A minibinder for a CENP-V/GFA domain-containing protein: changes at the interface

The starting design is an 86-residue helical minibinder. Its target is a CENP-V/GFA domain-containing protein from Rhodobacterales, and the sequence shown may be one domain of it. Every structure and binding effect discussed here is a computed estimate, and only experiment could confirm it.

Target: MFSTSQHSDAPPLTGRCYCSHTRLSASRKPDVVSYCHCNSCRRLSGAPVAAFAAFAETTLTITPAPTRANTVTEGVTRWFCPSCGAAVAAAYDYLPDQIYVPVGLWDQVESLEPTTHSHANYALSWLHQKDDMPRHTGSARTTLLGDD
Starting design: GKTRRERQVEGLIRLFHAEGRYEDFKAAVASRSPEKLIAFRDSFEETDAGDIGSAHAFEALEAHLRSPATWAMMRREIAAFDRELQ

Here is the predicted structure of the unmutated complex.
Amino acid sequence: MFSTSQHSDAPPLTGRCYCSHTRLSASRKPDVVSYCHCNSCRRLSGAPVAAFAAFAETTLTITPAPTRANTVTEGVTRWFCPSCGAAVAAAYDYLPDQIYVPVGLWDQVESLEPTTHSHANYALSWLHQKDDMPRHTGSARTTLLGDD
Amino acid sequence: GKTRRERQVEGLIRLFHAEGRYEDFKAAVASRSPEKLIAFRDSFEETDAGDIGSAHAFEALEAHLRSPATWAMMRREIAAFDRELQ
């Protein structure tokens, strides 16, 4: 049976940390979803590649507000679930008004297919991903040498 | 206040300064060459300070490098930060 609360109150996306203490919702789809192959993203996640969805800050609700945070890299704040330690969100001073959330926290993760690969030149040689999406590589020096 | 793009460039400048790359960034902007700015980006993104956030910030900035206003804005943010360092 149709329920008005499901149609009027439900956010398009819902999610949680590993232990369910930290819960997330988003009122709109993310601005972008991307793979990242960089060393920092791998160390943060412990996985061979990371994937993040970027949300406009005003569309994202995290409950309760996470109290565990750090700033290792200038201008980058990361929040973690205080109970299980799951990485929940990141904010970048150079990406104002956006919050990055690991795609794996979302219940609708199947709908969050990345559209690009960031730091593709760092991709592990044994990680085989067959897709035709753009791969943003590192060295323009290589490009400059090849273009001359 | 500052526009979103201006806040983005200010944040990138602070990152580059903290990572010892600010003089390289200034040289790339002074060159007025999109190719040299992209070369700087690629060099920076090969370091451990590069991540998905910086990559996406560069993509957003690069979408506007055909606009003279973007280059003027980057020069203004550099000048402002240089004054802050004095």

How does this binder sit? Helix 1 runs along a target loop: Arg4 and Arg7 reach Pro96, Gln98 and Asp97, while Gln8, Leu12 and Leu15 lie against Tyr94. Helix 3 and the loop after it meet His119, Tyr122 and Ser40. At the start of helix 4, Ile52 fits among the target's Ser34, Cys36, Cys41, Phe52 and Tyr100, with His56 and Ala57 beside it. We take one variant at a time, each compared with the current lead, which at first is the starting design.

1. Problem: Arg14, on the binder's helix 1, only grazes the target's Glu74. Does R14E weaken or strengthen the grip of this binder on the target? Solution: It weakens it, by prediction, and the starting design remains the current lead. Glu14 now sits close to the target's Glu74 and Asp93, both acidic. The likely reason is repulsion between like charges.

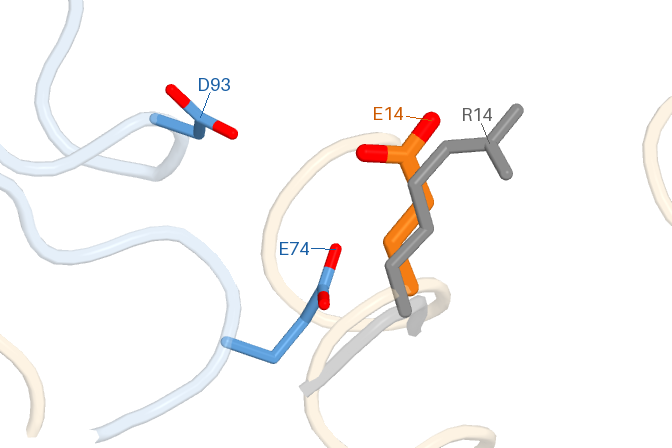
R14E near the target's Glu74 and Asp93, with the old side chain in gray, the new one in orange and the target's residues in blue. Dashes in these pictures mark polar contacts in a single prediction; the discussion ignores those that don't recur across predictions.

2. Problem: Arg41, on helix 3, has no steady contact with the target. Does R41M strengthen or weaken the complex? Solution: It is predicted to strengthen it, so Met41 is carried forward. Met41 makes no steady contact either, but its neighbor Asp42 gains a hydrogen bond to the target's Ser139 and a salt bridge with Arg141. Removing a positive charge near Arg141 may help, though the contacts do not settle the cause.

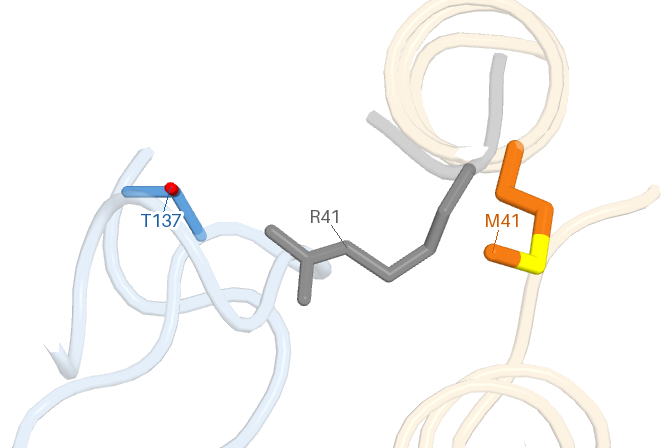
R41M on helix 3, with the target's Thr137.

3. Problem: Ile38, on helix 3, lies against the target's Arg141, and Gly50, in the loop before helix 4, brushes Cys38, Ser40 and His119. If I38Y/G50A were adopted, would it be worth keeping for binding purposes? Solution: Yes, binding is predicted to improve, and both changes join the current lead. Tyr38 reaches Leu144 as well as Arg141, and the backbone of Ala50 hydrogen-bonds to Ser40. Asp42 loses its hydrogen bond to Ser139. The larger aromatic side chain plausibly covers more surface, but the two changes come together and their shares cannot be separated.

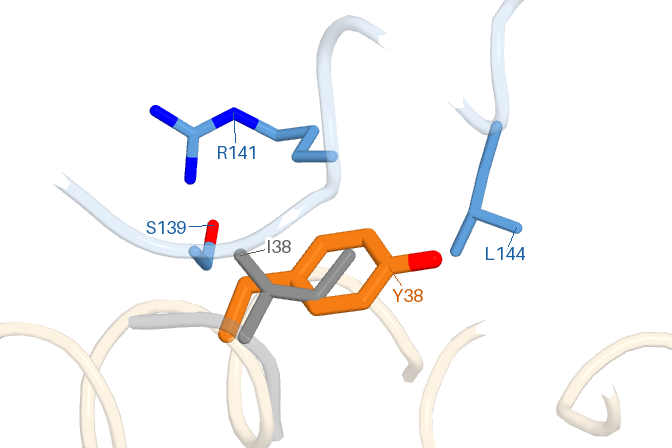
I38Y beside the target's Ser139, Arg141 and Leu144.

4. Problem: Glu45, on helix 3, hydrogen-bonds to the target's His119 and rests against it. Does E45L impair binding of this binder to the target? Solution: No, the prediction is improved binding, and Leu45 enters the current lead. The side chain now lies against Gly138, while the backbone at 45 hydrogen-bonds to His119. A nonpolar side chain probably suits this surface better than a charged one.

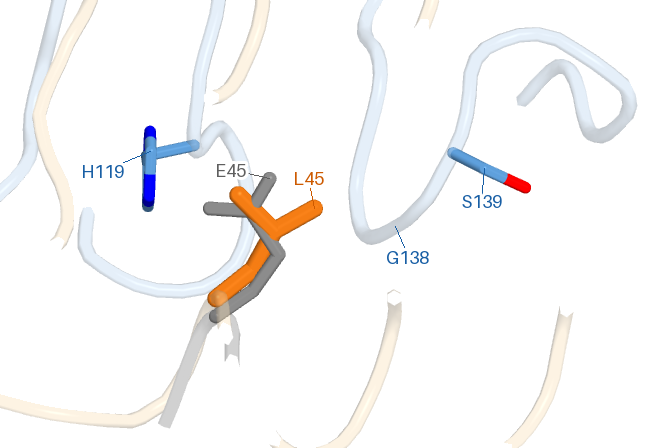
E45L beside the target's His119, Gly138 and Ser139.

5. Problem: In the current lead, Arg14 still only skims Glu74, and Ala50 has light contact with Cys38, Ser40 and His119. Does R14K/A50Y weaken or strengthen the grip on the target? Solution: It weakens it greatly, the model predicts, and the current lead stands. Lys14 touches Glu74 as lightly as Arg14 did. Tyr50 gains contact with Cys38 and His119 and a backbone hydrogen bond to Ser40, yet Leu45 loses its backbone hydrogen bond to His119. Tyr50 may be too bulky for this spot, though this pair alone cannot prove it.

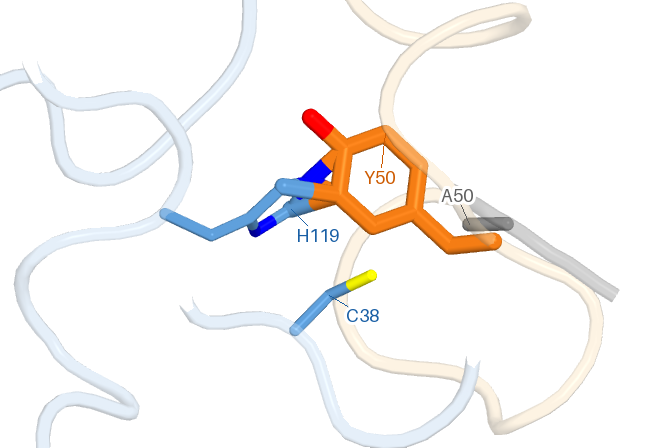
A50Y beside the target's Cys38 and His119.

6. Problem: Leu15, on helix 1, lies against the target's Tyr94, and Glu46, on helix 3, hydrogen-bonds to Tyr122 through its backbone. Does L15I/E46A strengthen or weaken the complex? Solution: It is predicted to weaken it severely, so neither change is kept. Ile15 touches both Glu74 and Tyr94, and Ala46 keeps the backbone bond. Elsewhere, Leu45 loses its bond to His119 and His56 its contact with Leu95. The local contacts do not explain so large a drop, nor say which change causes it.

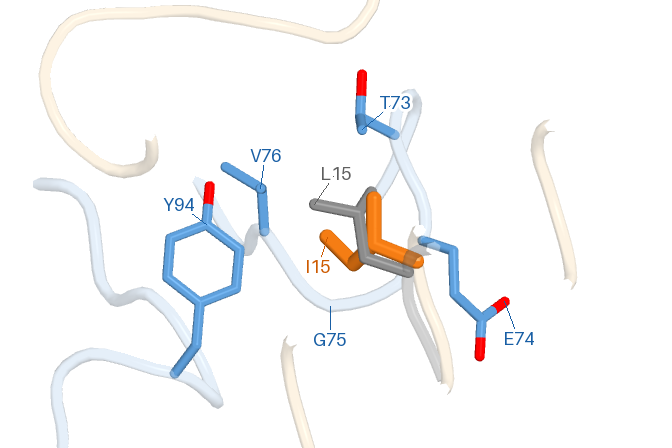
L15I among the target's Thr73, Glu74, Gly75, Val76 and Tyr94.

7. Problem: Arg7, on helix 1, rests on the target's Pro96 and forms a salt bridge with Asp97, while nearby Gly11 lightly meets Asp93 and Tyr94. If R7F/G11N were adopted, would it be worth keeping? Solution: No, binding is predicted to decline, and the current lead is unchanged. Phe7 keeps Pro96 but cannot pair with Asp97, although Arg4 takes up that salt bridge. Asn11 gains a hydrogen bond to the backbone of Asp93. Losing a positive charge opposite Asp97 is a likely cost, but the pair leaves the blame unassigned.

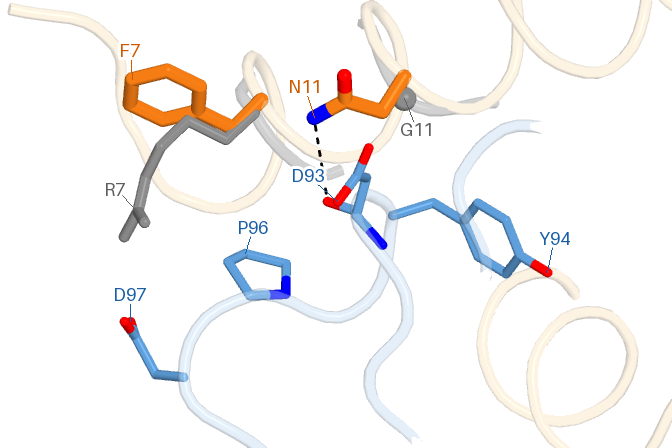
R7F/G11N with the target's Asp93, Tyr94, Pro96 and Asp97.

8. Problem: Glu59, on helix 4, comes only loosely near the target's Ser118 and His136. Does E59Q impair binding to the target? Solution: No; binding is predicted to stay about as it was, and Glu59 remains in the current lead. Gln59 settles against Ala140 instead. With so little contact at stake, swapping a charged side chain for a neutral one of similar size probably matters little.

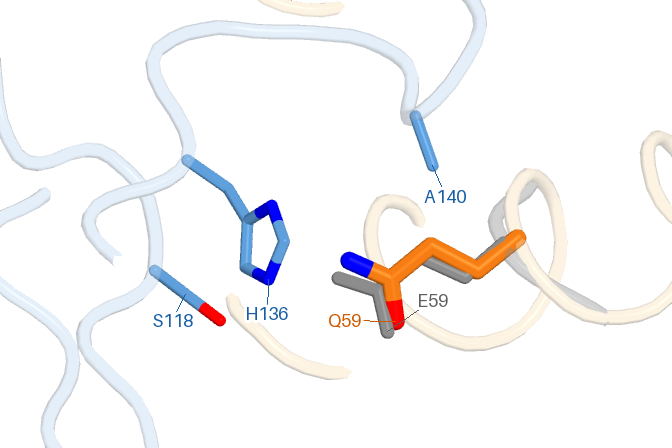
E59Q near the target's Ser118, His136 and Ala140.

9. Problem: Leu45 in the current lead lies against the target's Gly138 and hydrogen-bonds to His119 through its backbone. Does L45H weaken or strengthen the grip on the target? Solution: It is expected to weaken it, and Leu45 stays. His45 touches both His119 and Gly138, and the backbones of Ala50 and Asp51 gain hydrogen bonds to Ser40 and His119. More contacts do not bring a better prediction here; perhaps the polar ring suits this surface less well than leucine.

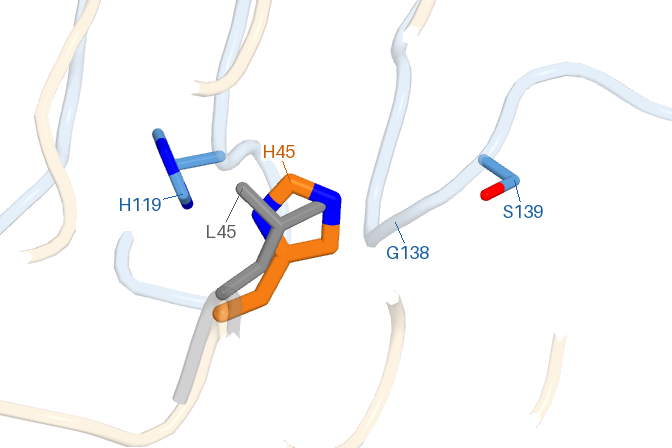
L45H beside the target's His119, Gly138 and Ser139.

10. Problem: Leu15 sits against the target's Tyr94, while Ala49, in the loop after helix 3, just brushes Thr73. Does L15A/A49I strengthen or weaken the complex? Solution: It weakens it by a wide margin, according to the prediction, and both old residues stay. Ala15 still meets Tyr94, and Ile49 rests against Thr73, but His56 loses Leu95. The smaller side chain at 15 probably covers less of Tyr94, though Ile49 could also be at fault.

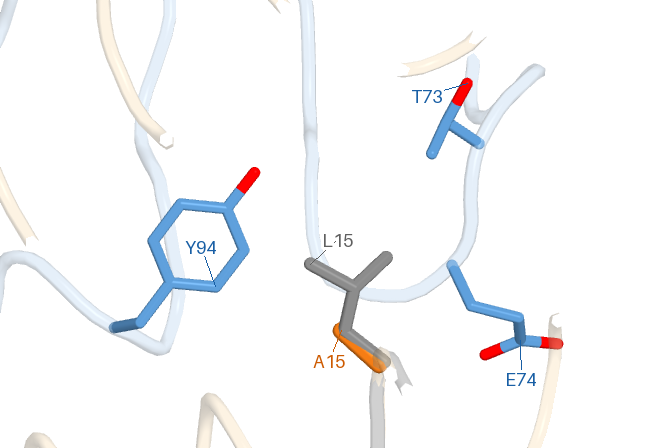
L15A near the target's Thr73, Glu74 and Tyr94.

11. Problem: Arg14 again has only slight contact with Glu74. His56, on helix 4, lies against the target's Leu95 and Tyr100 and hydrogen-bonds to Tyr100 and Ser118. If R14F/H56Q were adopted, would it be worth keeping? Solution: No, the model expects binding to decline, and the current lead holds. Phe14 touches Glu74 no more firmly, and Gln56 keeps Leu95 but loses Tyr100 and Ser118. Those lost hydrogen bonds are a plausible cause, though the loss of charge at 14 may contribute.

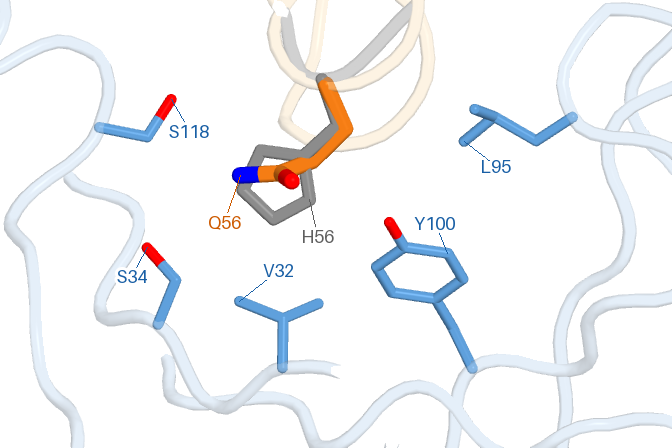
H56Q among the target's Val32, Ser34, Leu95, Tyr100 and Ser118.

12. Problem: Leu12, on helix 1, lies against the target's Tyr94, and Gly53, at the start of helix 4, lightly touches Tyr92, Tyr94 and Leu95. Does L12I/G53D impair binding? Solution: Yes, binding is predicted to be badly impaired, and neither change is adopted. The model cannot place either new residue reliably, so there are no new contacts to interpret. A charged side chain among these largely nonpolar neighbors may be unwelcome, but the pair does not isolate it.

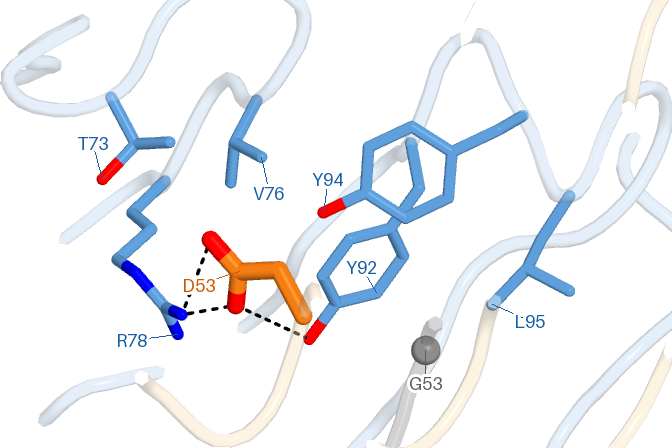
G53D near the target's Thr73, Val76, Arg78, Tyr92, Tyr94 and Leu95.

13. Problem: Glu46, on helix 3, offers its backbone to the target's Tyr122 in a hydrogen bond. Does E46D weaken or strengthen the grip on the target? Solution: Neither; the grip is predicted to be essentially unchanged, and Glu46 is retained. Asp46 also hydrogen-bonds to Tyr122, now through its side chain. The charge is the same and the partner is kept, which probably explains the small effect.

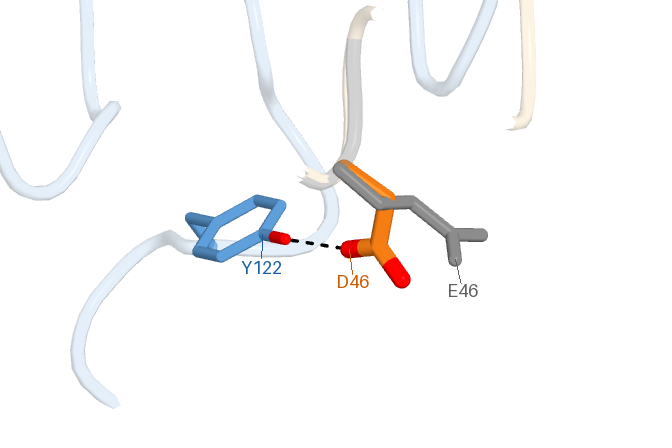
E46D beside the target's Tyr122.

14. Problem: Asp42, on helix 3, hydrogen-bonds to the backbone of the target's Ser139 and forms a salt bridge with Arg141. Does D42K strengthen or weaken the complex? Solution: It weakens it, by prediction, and Asp42 stays. Lys42 merely rests against Ser139, and the salt bridge is gone. A positive side chain near the positive Arg141 is the likely problem.

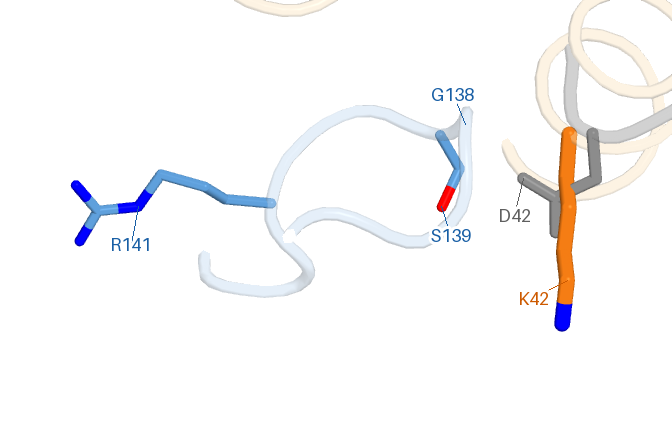
D42K near the target's Gly138, Ser139 and Arg141.

15. Problem: Glu62, on helix 4, lies against the target's Ser139 and hydrogen-bonds to the backbone of Ala140. If E62R were adopted, would it be worth keeping? Solution: Not especially; binding is predicted to barely change, and the current lead keeps Glu62. Arg62 finds no steady contact. The lost contacts would suggest a penalty, so they probably contribute little to the predicted grip.

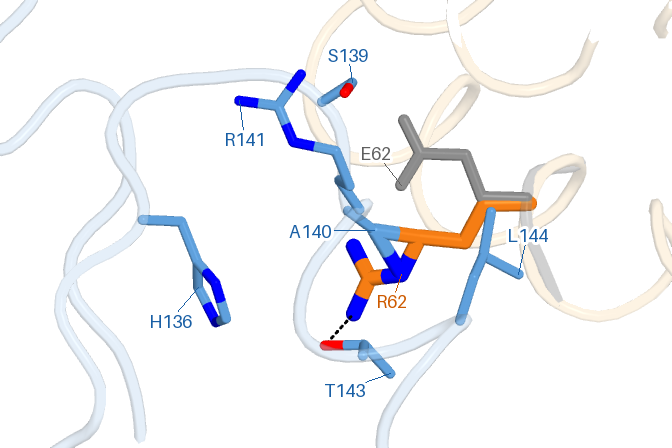
E62R among the target's His136, Ser139, Ala140, Arg141, Thr143 and Leu144.

16. Problem: Leu12 is tested alone, and in the current lead it rests on the target's Tyr94. Does L12D impair binding? Solution: Yes, the prediction is a severe loss, and Leu12 stays. Asp12 hardly meets Tyr94, and Gln8 loses its hydrogen bond to that residue's backbone. A charged side chain is probably a poor partner for the aromatic ring.

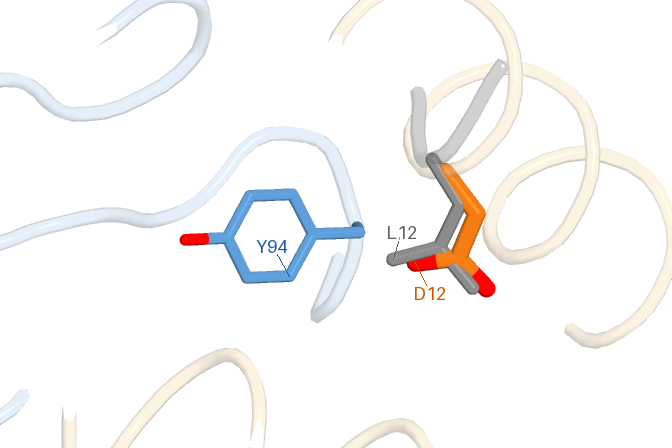
L12D beside the target's Tyr94.

17. Problem: Ala57, on helix 4, nestles against the target's Tyr94 and Leu95. Does A57G weaken or strengthen the grip on the target? Solution: It weakens it strongly, in the model's estimate, and Ala57 remains. Gly57 has only faint contact with the same two residues, and Gln8 again loses its bond to Tyr94. Glycine has no side chain to fill the space, and it may also loosen the helix.

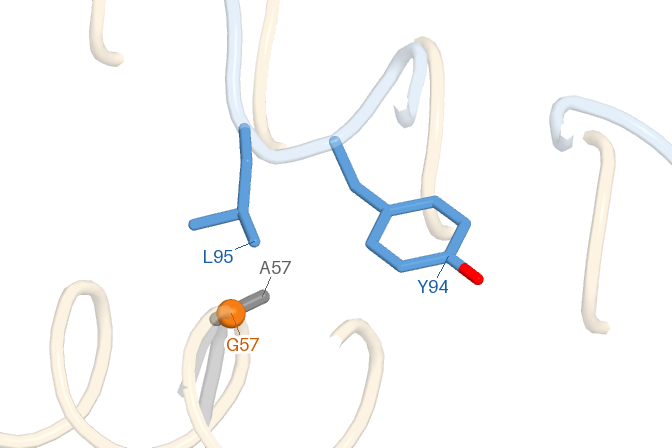
A57G beside the target's Tyr94 and Leu95.

18. Problem: Ala50 is tested alone, and it still makes only light contact with Cys38, Ser40 and His119. Does A50I strengthen or weaken the complex? Solution: It is predicted to weaken it greatly, and Ala50 stays. Ile50 rests on His119 and hydrogen-bonds to Ser40 through its backbone, but Leu45 loses both its contacts and Gln8 its bond to Tyr94. The larger side chain probably crowds this junction.

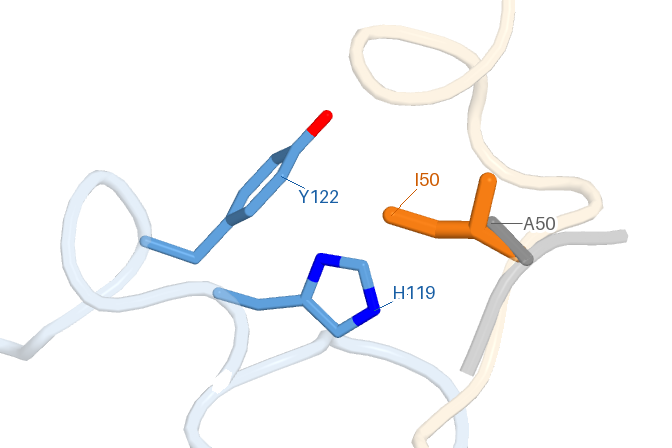
A50I beside the target's His119 and Tyr122.

The best design overall is therefore the starting sequence with I38Y, R41M, E45L and G50A, and it is predicted to bind far better than the start.

Final design: GKTRRERQVEGLIRLFHAEGRYEDFKAAVASRSPEKLYAFMDSFLETDAADIGSAHAFEALEAHLRSPATWAMMRREIAAFDRELQ

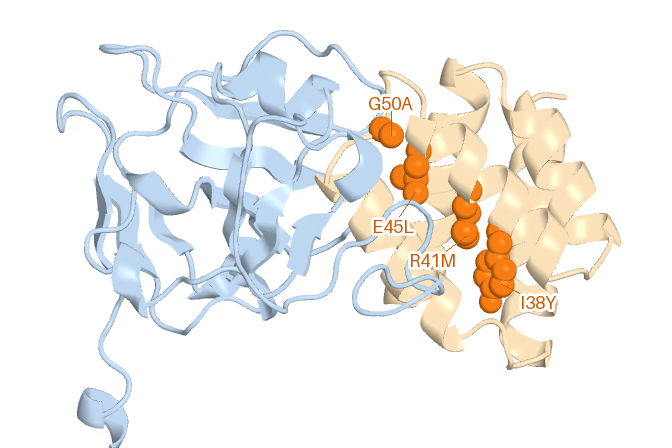
The whole final complex, with the target in pale blue, the binder in pale orange and the side chains that differ from the start as orange spheres.

What does this target want from a binder? The predictions favor a nonpolar face on helix 1 against the target's Tyr94: leucine at 12, where aspartate alone costs much, and probably leucine at 15, though both variants there carried a second change. Beside it, Ala57 should keep its small side chain.

Charge should complement the target. Near Glu74 and Asp93, position 14 should not be acidic; near Asp97, a positive Arg7 is probably useful; near Arg141, position 42 should stay acidic. His56, with its bonds to Tyr100 and Ser118, looks worth keeping, though it was only tested alongside a change at 14.

On helix 3, leucine at 45 is favored over both glutamate and histidine. Methionine at 41 is favored over arginine, for reasons the contacts leave open. Tyrosine at 38 and alanine at 50 arrived together, so their separate merits are unknown, but bulk at 50 should be avoided: isoleucine alone is predicted to do serious harm. Positions 46, 59 and 62 tolerate the single changes tried, and offer room to vary. Above all, a new contact is no guarantee of a better prediction, as positions 45 and 50 both show.